The target is a small molecule binding protein from Bacilli.

Target sequence: MDSLARRSRIQAVLTTSTKPISASQLAKQLHVSRQTVVGDVALLRAEGEAIVATLKGYEYEEQYQHKAILVCRHFPSDTADEMTRIVKAGGTIIDVVVTHPLYGQLKGMLQIKTVADVNLFIAKLKEQRGHLLSELTDGVHTHTIAYEKPEQLAAIQATLREAGYLYE

Starting binder: DEELEEFFDDEVEREVLKRVEEILKQFAKENGGEIIDLQDVFEKFRKEAKRHPKLGKYADAITEQIFTDLLAFLFFASSQ

A model of the two together, with the target as the first chain:
């Protein structure tokens, strides 16, 4: 399978999948190395494809009709509770933005939609050794939240405010 | 795997982290204060590592490992 056909196959698999697919899973399906899949996805993204990498794998970014930005502050140990409150109220946590004192605003894509996603994310964080970059700031961060109805945004804000996690 | 774990020792990790930091500095300078998407930083690192005489074999695996560590970094200070 030539490289153009392989990349088209990746698009087709990601378009039809209902869940993220890891580089290893794609490599197995396409009979190529994981390295090849990572490179193919990078080229697709460079060409403008809205493919995002999540902790669960690759997926196309969803088209969200309603989004809001929430500014949050809490201890790192409160992260599971914060995320659980958001998803139980019907929100999807699209991303996180943290302000680094040297590099500015850094964004990571999350795509956390369910409590199971929260649990998976927290489990992966606990496996990390924490070597990569020096200290984060004072726990202030933002999330882009997707929701379907205005009542859900209000409920998300209310449950976060109740817990003391909104930075207002 | 075991081969990657033996290759990715403390010295290699420090070299990789230094290069990722240089790329972050480049993005911060070029973006004029705009938000930096960490996925773009790691895609740039991956391309550079693939050309590296020693890192090239493991570039994608190294990039995947660091991506996971940086997501953890965004939520937790390294001050444990």
């Amino acid at each position: 399978m030539d490289s153009l056909a392989r990349r088209s196959r990746i698009q087709a698999v990601l378009t039809t999948s209902t869940k993220p697919i890891s580089a290893s899973q794609l490599a197995k399906q396409l009979h190529v190395s994981r390295q090849t899949v990572v490179g193919d996805v990078a080229l697709l993204r460079a060409e403008g494809e809205a493919i995002v990498a999540t902790l669960k794998g690759y997926e196309y970014e969803e088209q969200y009709q309603h989004k809001a930005i929430l500014v949050c502050r809490h201890f790192p140990s409160d992260t599971a509770d914060e995320m659980t409150r958001i998803v139980k109220a019907g929100g999807t946590i699209i991303d996180v933005v943290v302000t680094h004192p040297l590099y500015g605003q850094l964004k990571g894509m999350l795509q956390i939609k369910t409590v199971a996603d929260v649990n998976l994310f927290i489990a992966k964080l606990k496996e990390q050794r924490g070597h990569l970059l020096s200290e984060l700031t004072d726990g202030v961060h933002t999330h882009t939240i997707a929701y379907e109805k205005p009542e859900q945004l209000a409920a998300i804000q209310a449950t976060l405010r109740e817990a003391g996690y909104l930075y207002e | 795997d075991e081969e990657l774990e033996e290759f990715f020792d403390d010295e290699v990790e420090r070299e990789v982290l230094k290069r990722v930091e240089e790329i972050l500095k480049q993005f911060a300078k070029e973006n004029g204060g705009e938000i930096i998407d960490l996925q773009d930083v790691f895609e740039k690192f991956r391309k550079e590592a693939k050309r590296h005489p020693k890192l090239g074999k493991y570039a994608d695996a190294i990039t995947e490992q660091i991506f996971t560590d940086l997501l953890a970094f965004l939520f937790f200070a390294s001050s444990q």

All structures and outcomes here are computational predictions, and no effect on binding has been measured experimentally.

Round 1 makes A28I, D60L and F76D in the binder. Ala28 lies against the target's Tyr103, Asp60 against Gln35 and Val38, and Phe76 against Pro76 and Leu125. The modelled interaction gets far weaker, and the starting design remains the template. The variant cannot be placed reliably, so there are no new contacts to read. Putting a carboxylate between nonpolar side chains at position 76 is a likely cost, though the other mutations may contribute.

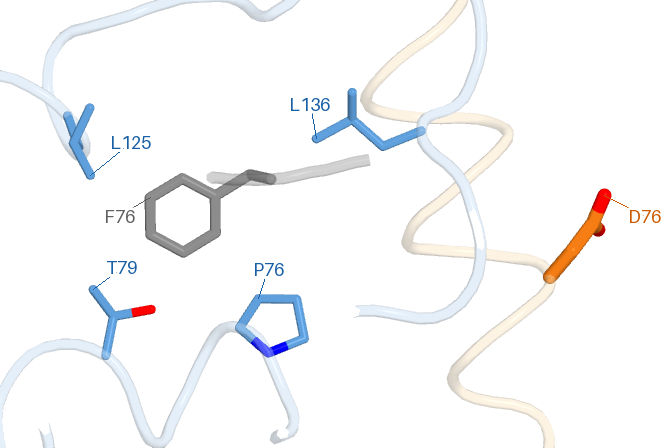
F76D laid onto the earlier pose near the target's Pro76, Thr79, Leu125 and Leu136, with the old side chain gray, the new one orange and target residues blue. Throughout, dashed lines are the polar contacts of just the one model drawn; the text follows the consensus of the predictions, so the two can differ.

Round 2 tries K25R and I36V. Lys25, in the binder's first helix, rests on the target's Tyr103, while the loop residue Ile36 touches Leu106 and pairs its backbone with Gln105 and Lys107. The modelled interaction is essentially unchanged, and neither mutation is kept. Both replacements preserve these contacts, as expected for conservative swaps and for hydrogen bonds made by the main chain.

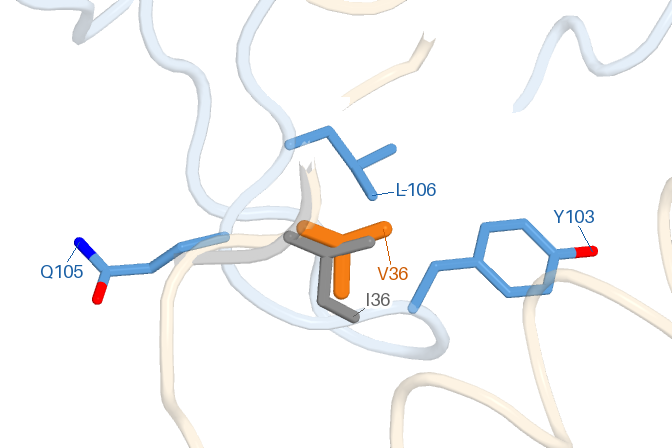
I36V beside the target's Tyr103, Gln105 and Leu106.

Next come D37T and E64D. The binder's Asp37 only grazes the target's Lys107, and Glu64, in the third helix, packs against Arg34 and forms a salt bridge with it. The modelled interaction holds level, so the template stays. Thr37 is just as peripheral, and Asp64 gives up the packing but retains the salt bridge, suggesting that charge matters more than length here.

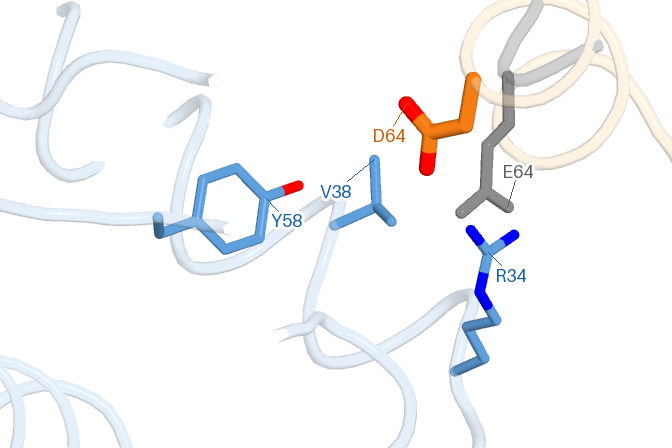
E64D with the target's Arg34, Val38 and Tyr58.

Round 4 pairs A28R with D69E. Ala28 touches only the target's Tyr103, and Asp69 sits against Gln128 and Leu132. This time the modelled interaction gets stronger, and the variant becomes the template. Arg28 stretches along the target loop from Leu102 to Gly104 and hydrogen bonds to the backbone of Pro101 and Leu102, while Glu69 keeps the Leu132 contact. Elsewhere, the binder's Glu13 gains a salt bridge to Arg129. A long donor reaching backbone carbonyls is a plausible benefit, but it is not tested alone.

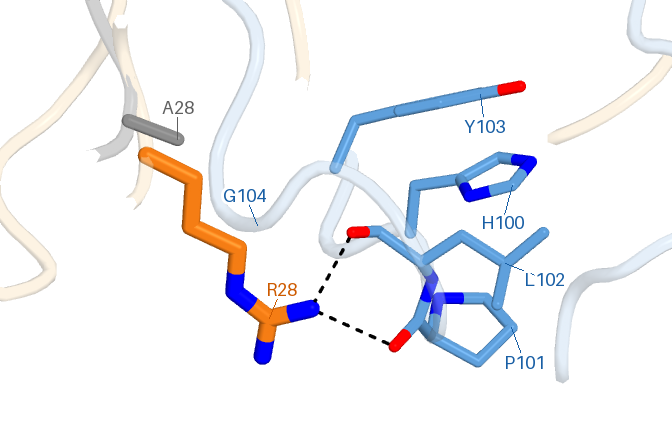
A28R along the target loop from His100 to Gly104.

In round 5, R28T replaces that arginine and S78A removes a binder serine that touches the target's His141 and hydrogen bonds to it through the main chain. The result is a weaker modelled interaction, and both are dropped. Thr28 reaches only Tyr103, by packing and a bond to its backbone, and Ala78 has no lasting partner. The binder's Gln39 also loses its bond to the backbone of Ala53. These losses may add up, with no single one clearly responsible.

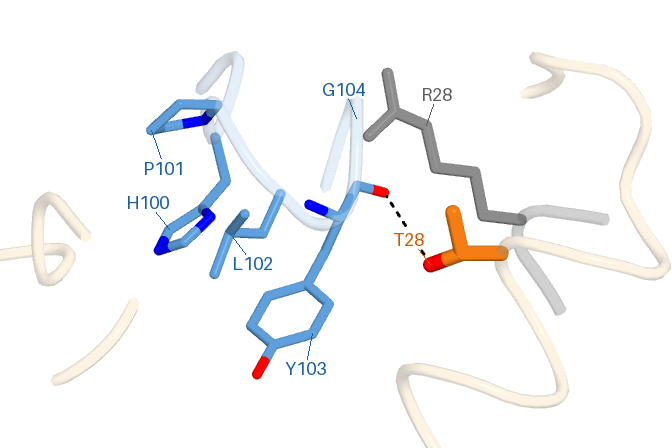
R28T beside the target's His100, Pro101, Leu102, Tyr103 and Gly104.

Round 6 changes two binder glutamates, with E43Q and E64I. In this template Glu43, in the second helix, merely brushes the target's Ala42, whereas Glu64 pairs with Arg34. The modelled interaction becomes much weaker, leaving the template as it was. Gln43 stays marginal, and Ile64 packs on Val38 but cannot form the salt bridge. Since aspartate was tolerated at 64, losing the charge is the likeliest explanation.

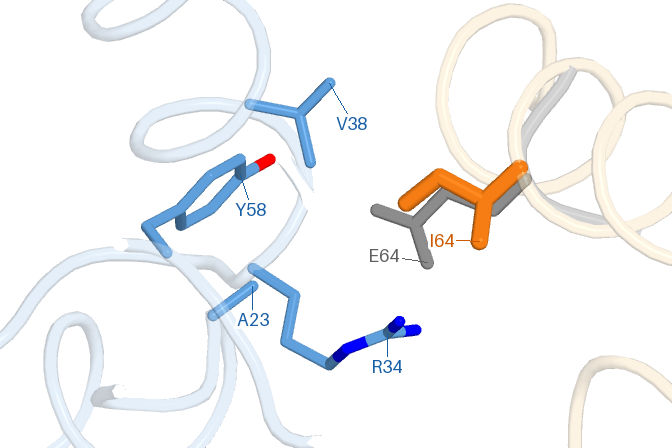
E64I among the target's Ala23, Arg34, Val38 and Tyr58.

A72V and F73M follow, both in the binder's third helix. Ala72 is just within reach of the target's Leu125 and Gln128, and Phe73 packs against His100 and Leu133. There is no real change in the modelled interaction, and neither is adopted. Val72 meets its two neighbours more fully, while Met73 keeps Leu133 and exchanges His100 for Leu106. This patch seems to accept nonpolar side chains of different shapes.

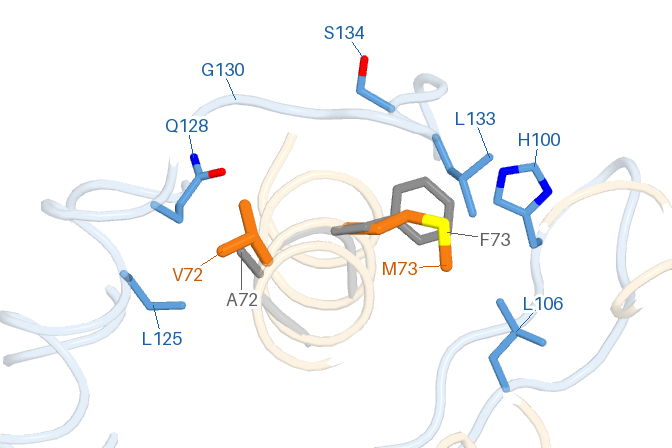
F73M and A72V with target residues including His100, Leu106, Leu125, Gln128 and Leu133.

Round 8 introduces R28K and Q39M. Arg28 is bonded to the backbone of the target's Pro101 and Leu102, and Gln39 touches Val52 and hydrogen bonds to Arg45 and the backbone of Ala53. The modelled interaction stays about the same, as does the template. Lys28, another long cationic donor, reproduces arginine's bonds. Met39 packs on Arg45 and Ala53 without hydrogen bonding, so the glutamine's bonds appear dispensable.

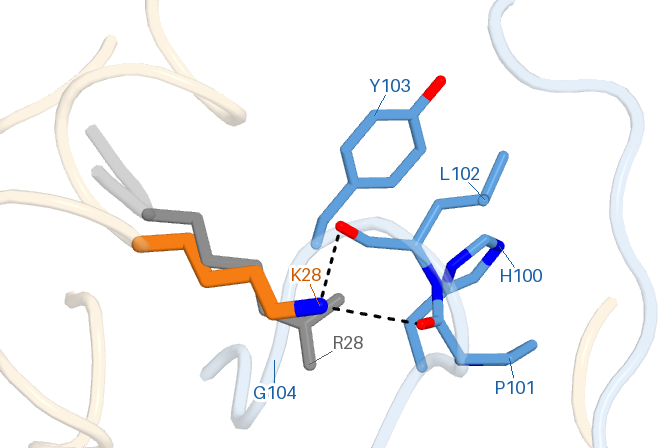
R28K next to the target's His100 to Gly104 loop.

Round 9 combines T68V, E69I and S78F. The binder's Thr68 contacts the target's Leu55 and Gln128, Glu69 contacts Leu132, and Ser78 contacts His141. Again the modelled interaction hardly moves, and nothing is carried forward. Val68 lies against Lys124 and Gln128, Ile69 makes only glancing contacts, and Phe78 finds Val98. The added hydrophobic surface seems to trade one contact for another, and the His141 bond is apparently not essential.

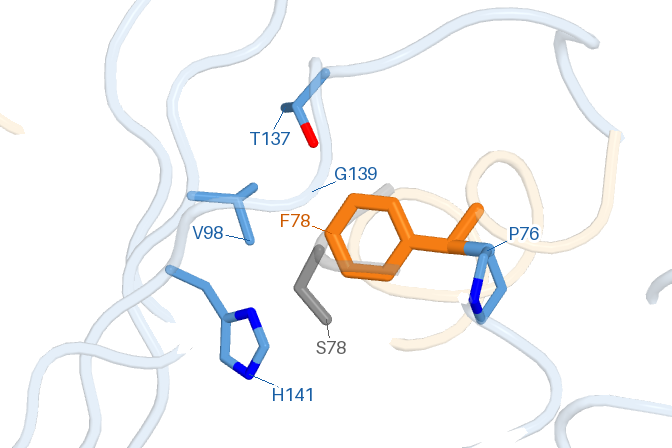
S78F, with the old binder laid onto the new pose, near the target's Pro76, Val98, Thr137, Gly139 and His141.

With T68E and L71M, round 10 alters the binder's Thr68, which touches the target's Leu55 and Gln128, and Leu71, which touches Leu55 and Gly108. The modelled interaction strengthens, and both mutations enter the template. Glu68 keeps Leu55 and forms a salt bridge with Lys124, although it also comes close to the like charge of Glu127. Met71 has the same partners as leucine. The ion pair is the most visible gain, but a better fit of the flexible methionine could also count.

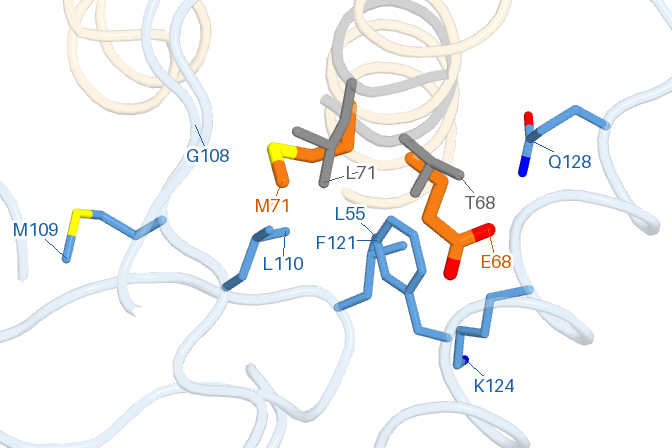
L71M and T68E with target residues including Leu55, Gly108, Lys124 and Gln128.

Round 11 tests R28H and E69D. Arg28 still runs along the target's Pro101 to Gly104, and Glu69 touches Gln128 and Leu132. The modelled interaction comes out much as before, so arginine and glutamate stay. His28 packs on Tyr103 and bonds to its backbone, and Asp69 retains Leu132. Histidine loses the same bonds that threonine did, which cautions against giving those bonds too much credit for round 4.

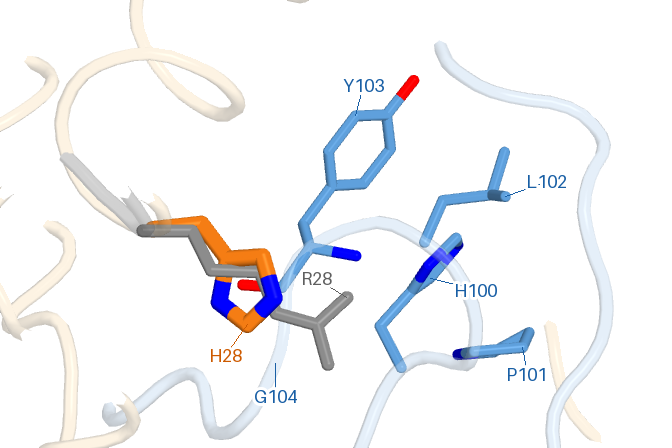
R28H against the target's His100, Pro101, Leu102, Tyr103 and Gly104.

The mutations in round 12 are V16A and D60N. The binder's Val16 skims the target's Leu132, while Asp60 packs on Ser33 and Arg34, forms a salt bridge with Arg34 and bonds to the backbone of Arg34 and Gln35. A stronger modelled interaction makes this the new template. Ala16 has no persistent contact, and Asn60 keeps the bonds to the target backbone without the salt bridge. The binder's Asp1 now hydrogen bonds to Ser33 and Thr36, which may help, though the contacts at the mutated positions do not explain the gain.

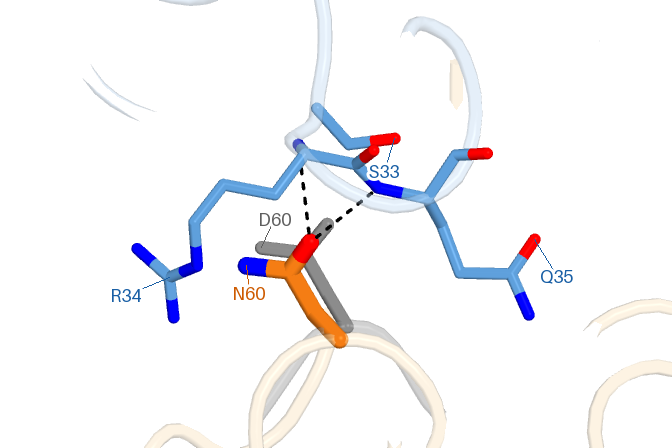
D60N beside the target's Ser33, Arg34 and Gln35.

Round 13 brings L24Q, I35V and L70N. In the binder, Leu24 packs on the target's Tyr103, Ile35 on Gln105 and Lys107, and Leu70 on Leu132. The modelled interaction weakens sharply, and the variant is set aside. The pose shifts: Gln24 still meets Tyr103 and Val35 adds Val97, but Asn70 loses hold of the target. Replacing two leucines with amides probably undermines hydrophobic packing, perhaps within the binder as well.

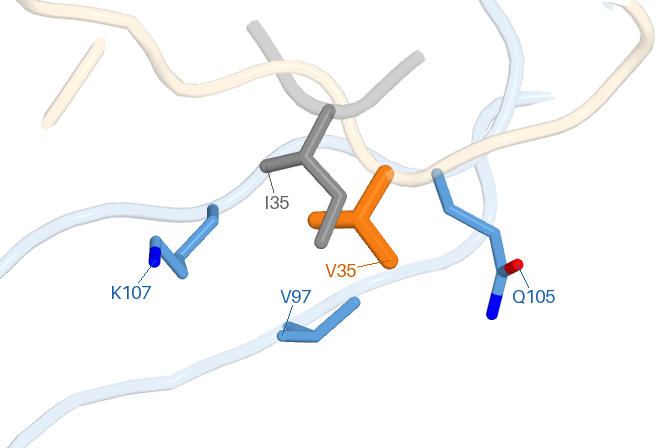
I35V with the target's Val97, Gln105 and Lys107.

D1M and E43H make up round 14. The binder's Asp1 touches the target's Val32 and hydrogen bonds to Ser33 and Thr36, and Glu43 now packs on Ala42 and Arg45, forming a salt bridge with the latter. Here the modelled interaction gets weaker, and the template keeps both acids. Met1 finds no stable partner and His43 retains only Ala42, while the binder's Asp37 also loses a salt bridge to Arg45. Lost polar pairing at either site could account for the decline.

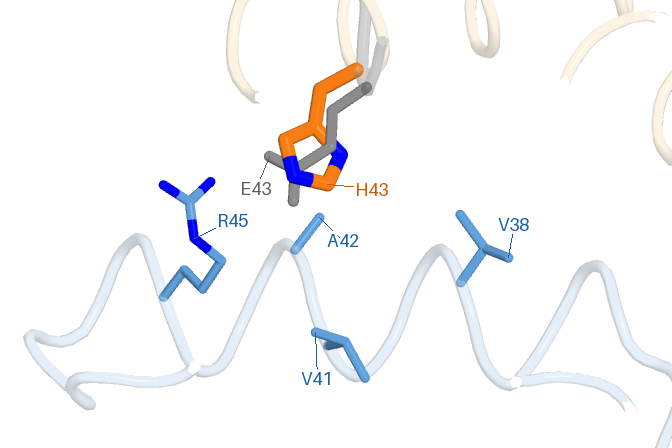
E43H near the target's Val38, Val41, Ala42 and Arg45.

Round 15 makes L17Q, Q65Y and F73Y. The binder's Leu17 touches the target's His131 and Leu132, Gln65 hydrogen bonds to Gln128, and Phe73 packs among His100, Leu106, Leu132 and Leu133. The modelled interaction gets stronger, and all three are carried forward. Gln17 packs on Leu132 and bonds to its backbone, and Tyr73 keeps His100 and Leu133 while bonding to the backbone of Glu135. Tyr65 is only loosely in contact with Arg129 and Leu132. Adding hydrogen bonds while retaining some packing probably helps, even as Arg28 loses its bonds to Pro101 and Leu102.

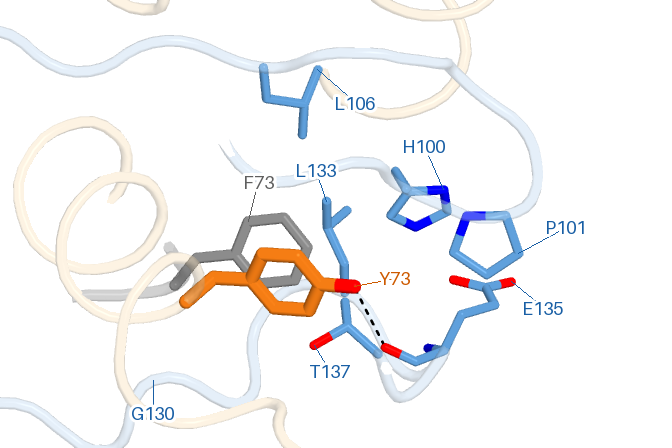
F73Y with target residues including His100, Leu106, Leu133 and Glu135.

Round 16 applies E43D and Y73F to the binder, shortening the glutamate that meets the target's Ala42 and Arg45 and removing the hydroxyl from the tyrosine bonded to Glu135. The modelled interaction turns weaker, so neither is retained. Asp43 keeps the salt bridge but not the packing. Phe73 packs on His100, Leu106 and Leu133 without the hydrogen bond, and Gln17's bond to Leu132 disappears too. This fits a useful role for the hydroxyl, although the shorter acid may share the blame.

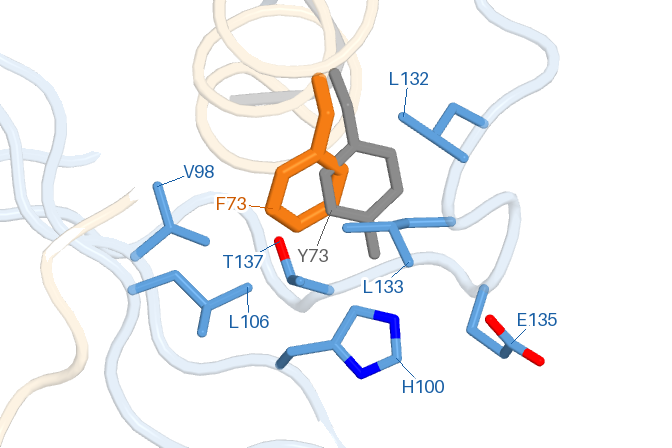
Y73F among target residues including His100, Leu106, Leu133 and Glu135.

Round 17 tries E6M, E13M and L74P. The binder's Glu6 and Glu13 form salt bridges with the target's Arg34 and Arg129, respectively, and Leu74 packs on Val96, Val98 and Leu106. The modelled interaction is far weaker, and the template stands. The pose shifts, and none of the new residues holds a contact. Besides the loss of two ion pairs, proline removes a hydrophobic anchor and probably distorts the third helix.

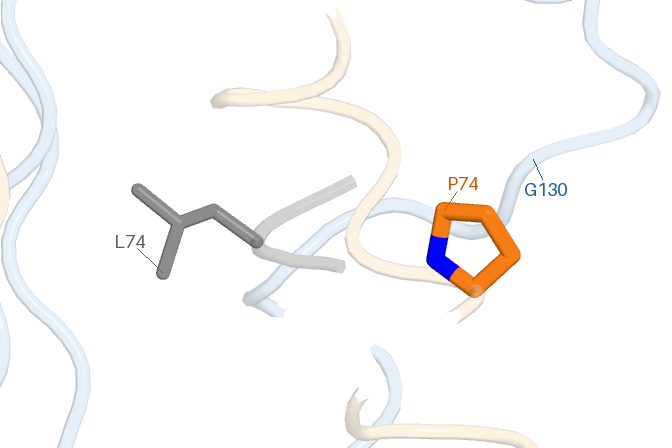
L74P, with the old binder laid onto the new pose, near the target's Gly130.

The best design is therefore the round 15 template, carrying V16A, L17Q, A28R, D60N, Q65Y, T68E, D69E, L71M and F73Y. Its modelled interaction is far stronger than that of the starting design, and its interface is predicted with confidence.

Final binder: DEELEEFFDDEVEREAQKRVEEILKQFRKENGGEIIDLQDVFEKFRKEAKRHPKLGKYANAITEYIFEELMAYLFFASSQ

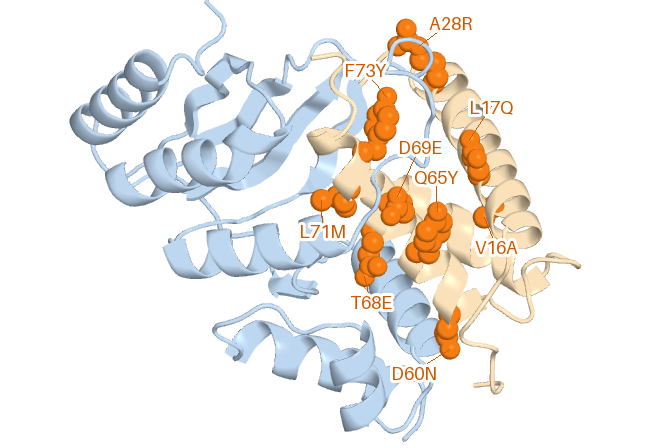
The final complex, with the target pale blue, the binder pale orange and the side chains that differ from the start as orange spheres.

For this target, the predictions favor a hydrophobic centre supplied by the binder's third helix. Leu70 covers the target's Leu132, Met71 meets Leu55 and Gly108, Leu74 lies on Val96, Val98 and Leu106, and Phe76 rests on Leu125. Phe75, never mutated, sits among Met83, Leu110 and Phe121. Beside this centre, the binder's Ile36 and Leu38 pair their backbones with the target strand at Gln105 and Lys107, while Leu24 and a long residue such as Arg28 or Lys28 cover Tyr103.

Around the edge, the models favor side chains that both pack and hydrogen bond to the target's backbone, as the binder's Gln17, Asn60 and Tyr73 do. They also favor acids facing the target's arginines: Glu or Asp at 64 for Arg34, and Glu at 43 for Arg45. Glu68 is retained too, though its salt bridge to Lys124 is absent from the final model. The changes to avoid, each seen only alongside other mutations, are polar or charged replacements at binder positions 24, 70 and 76, proline at 74, and removal of the acids at 1, 6, 13, 43 and 64.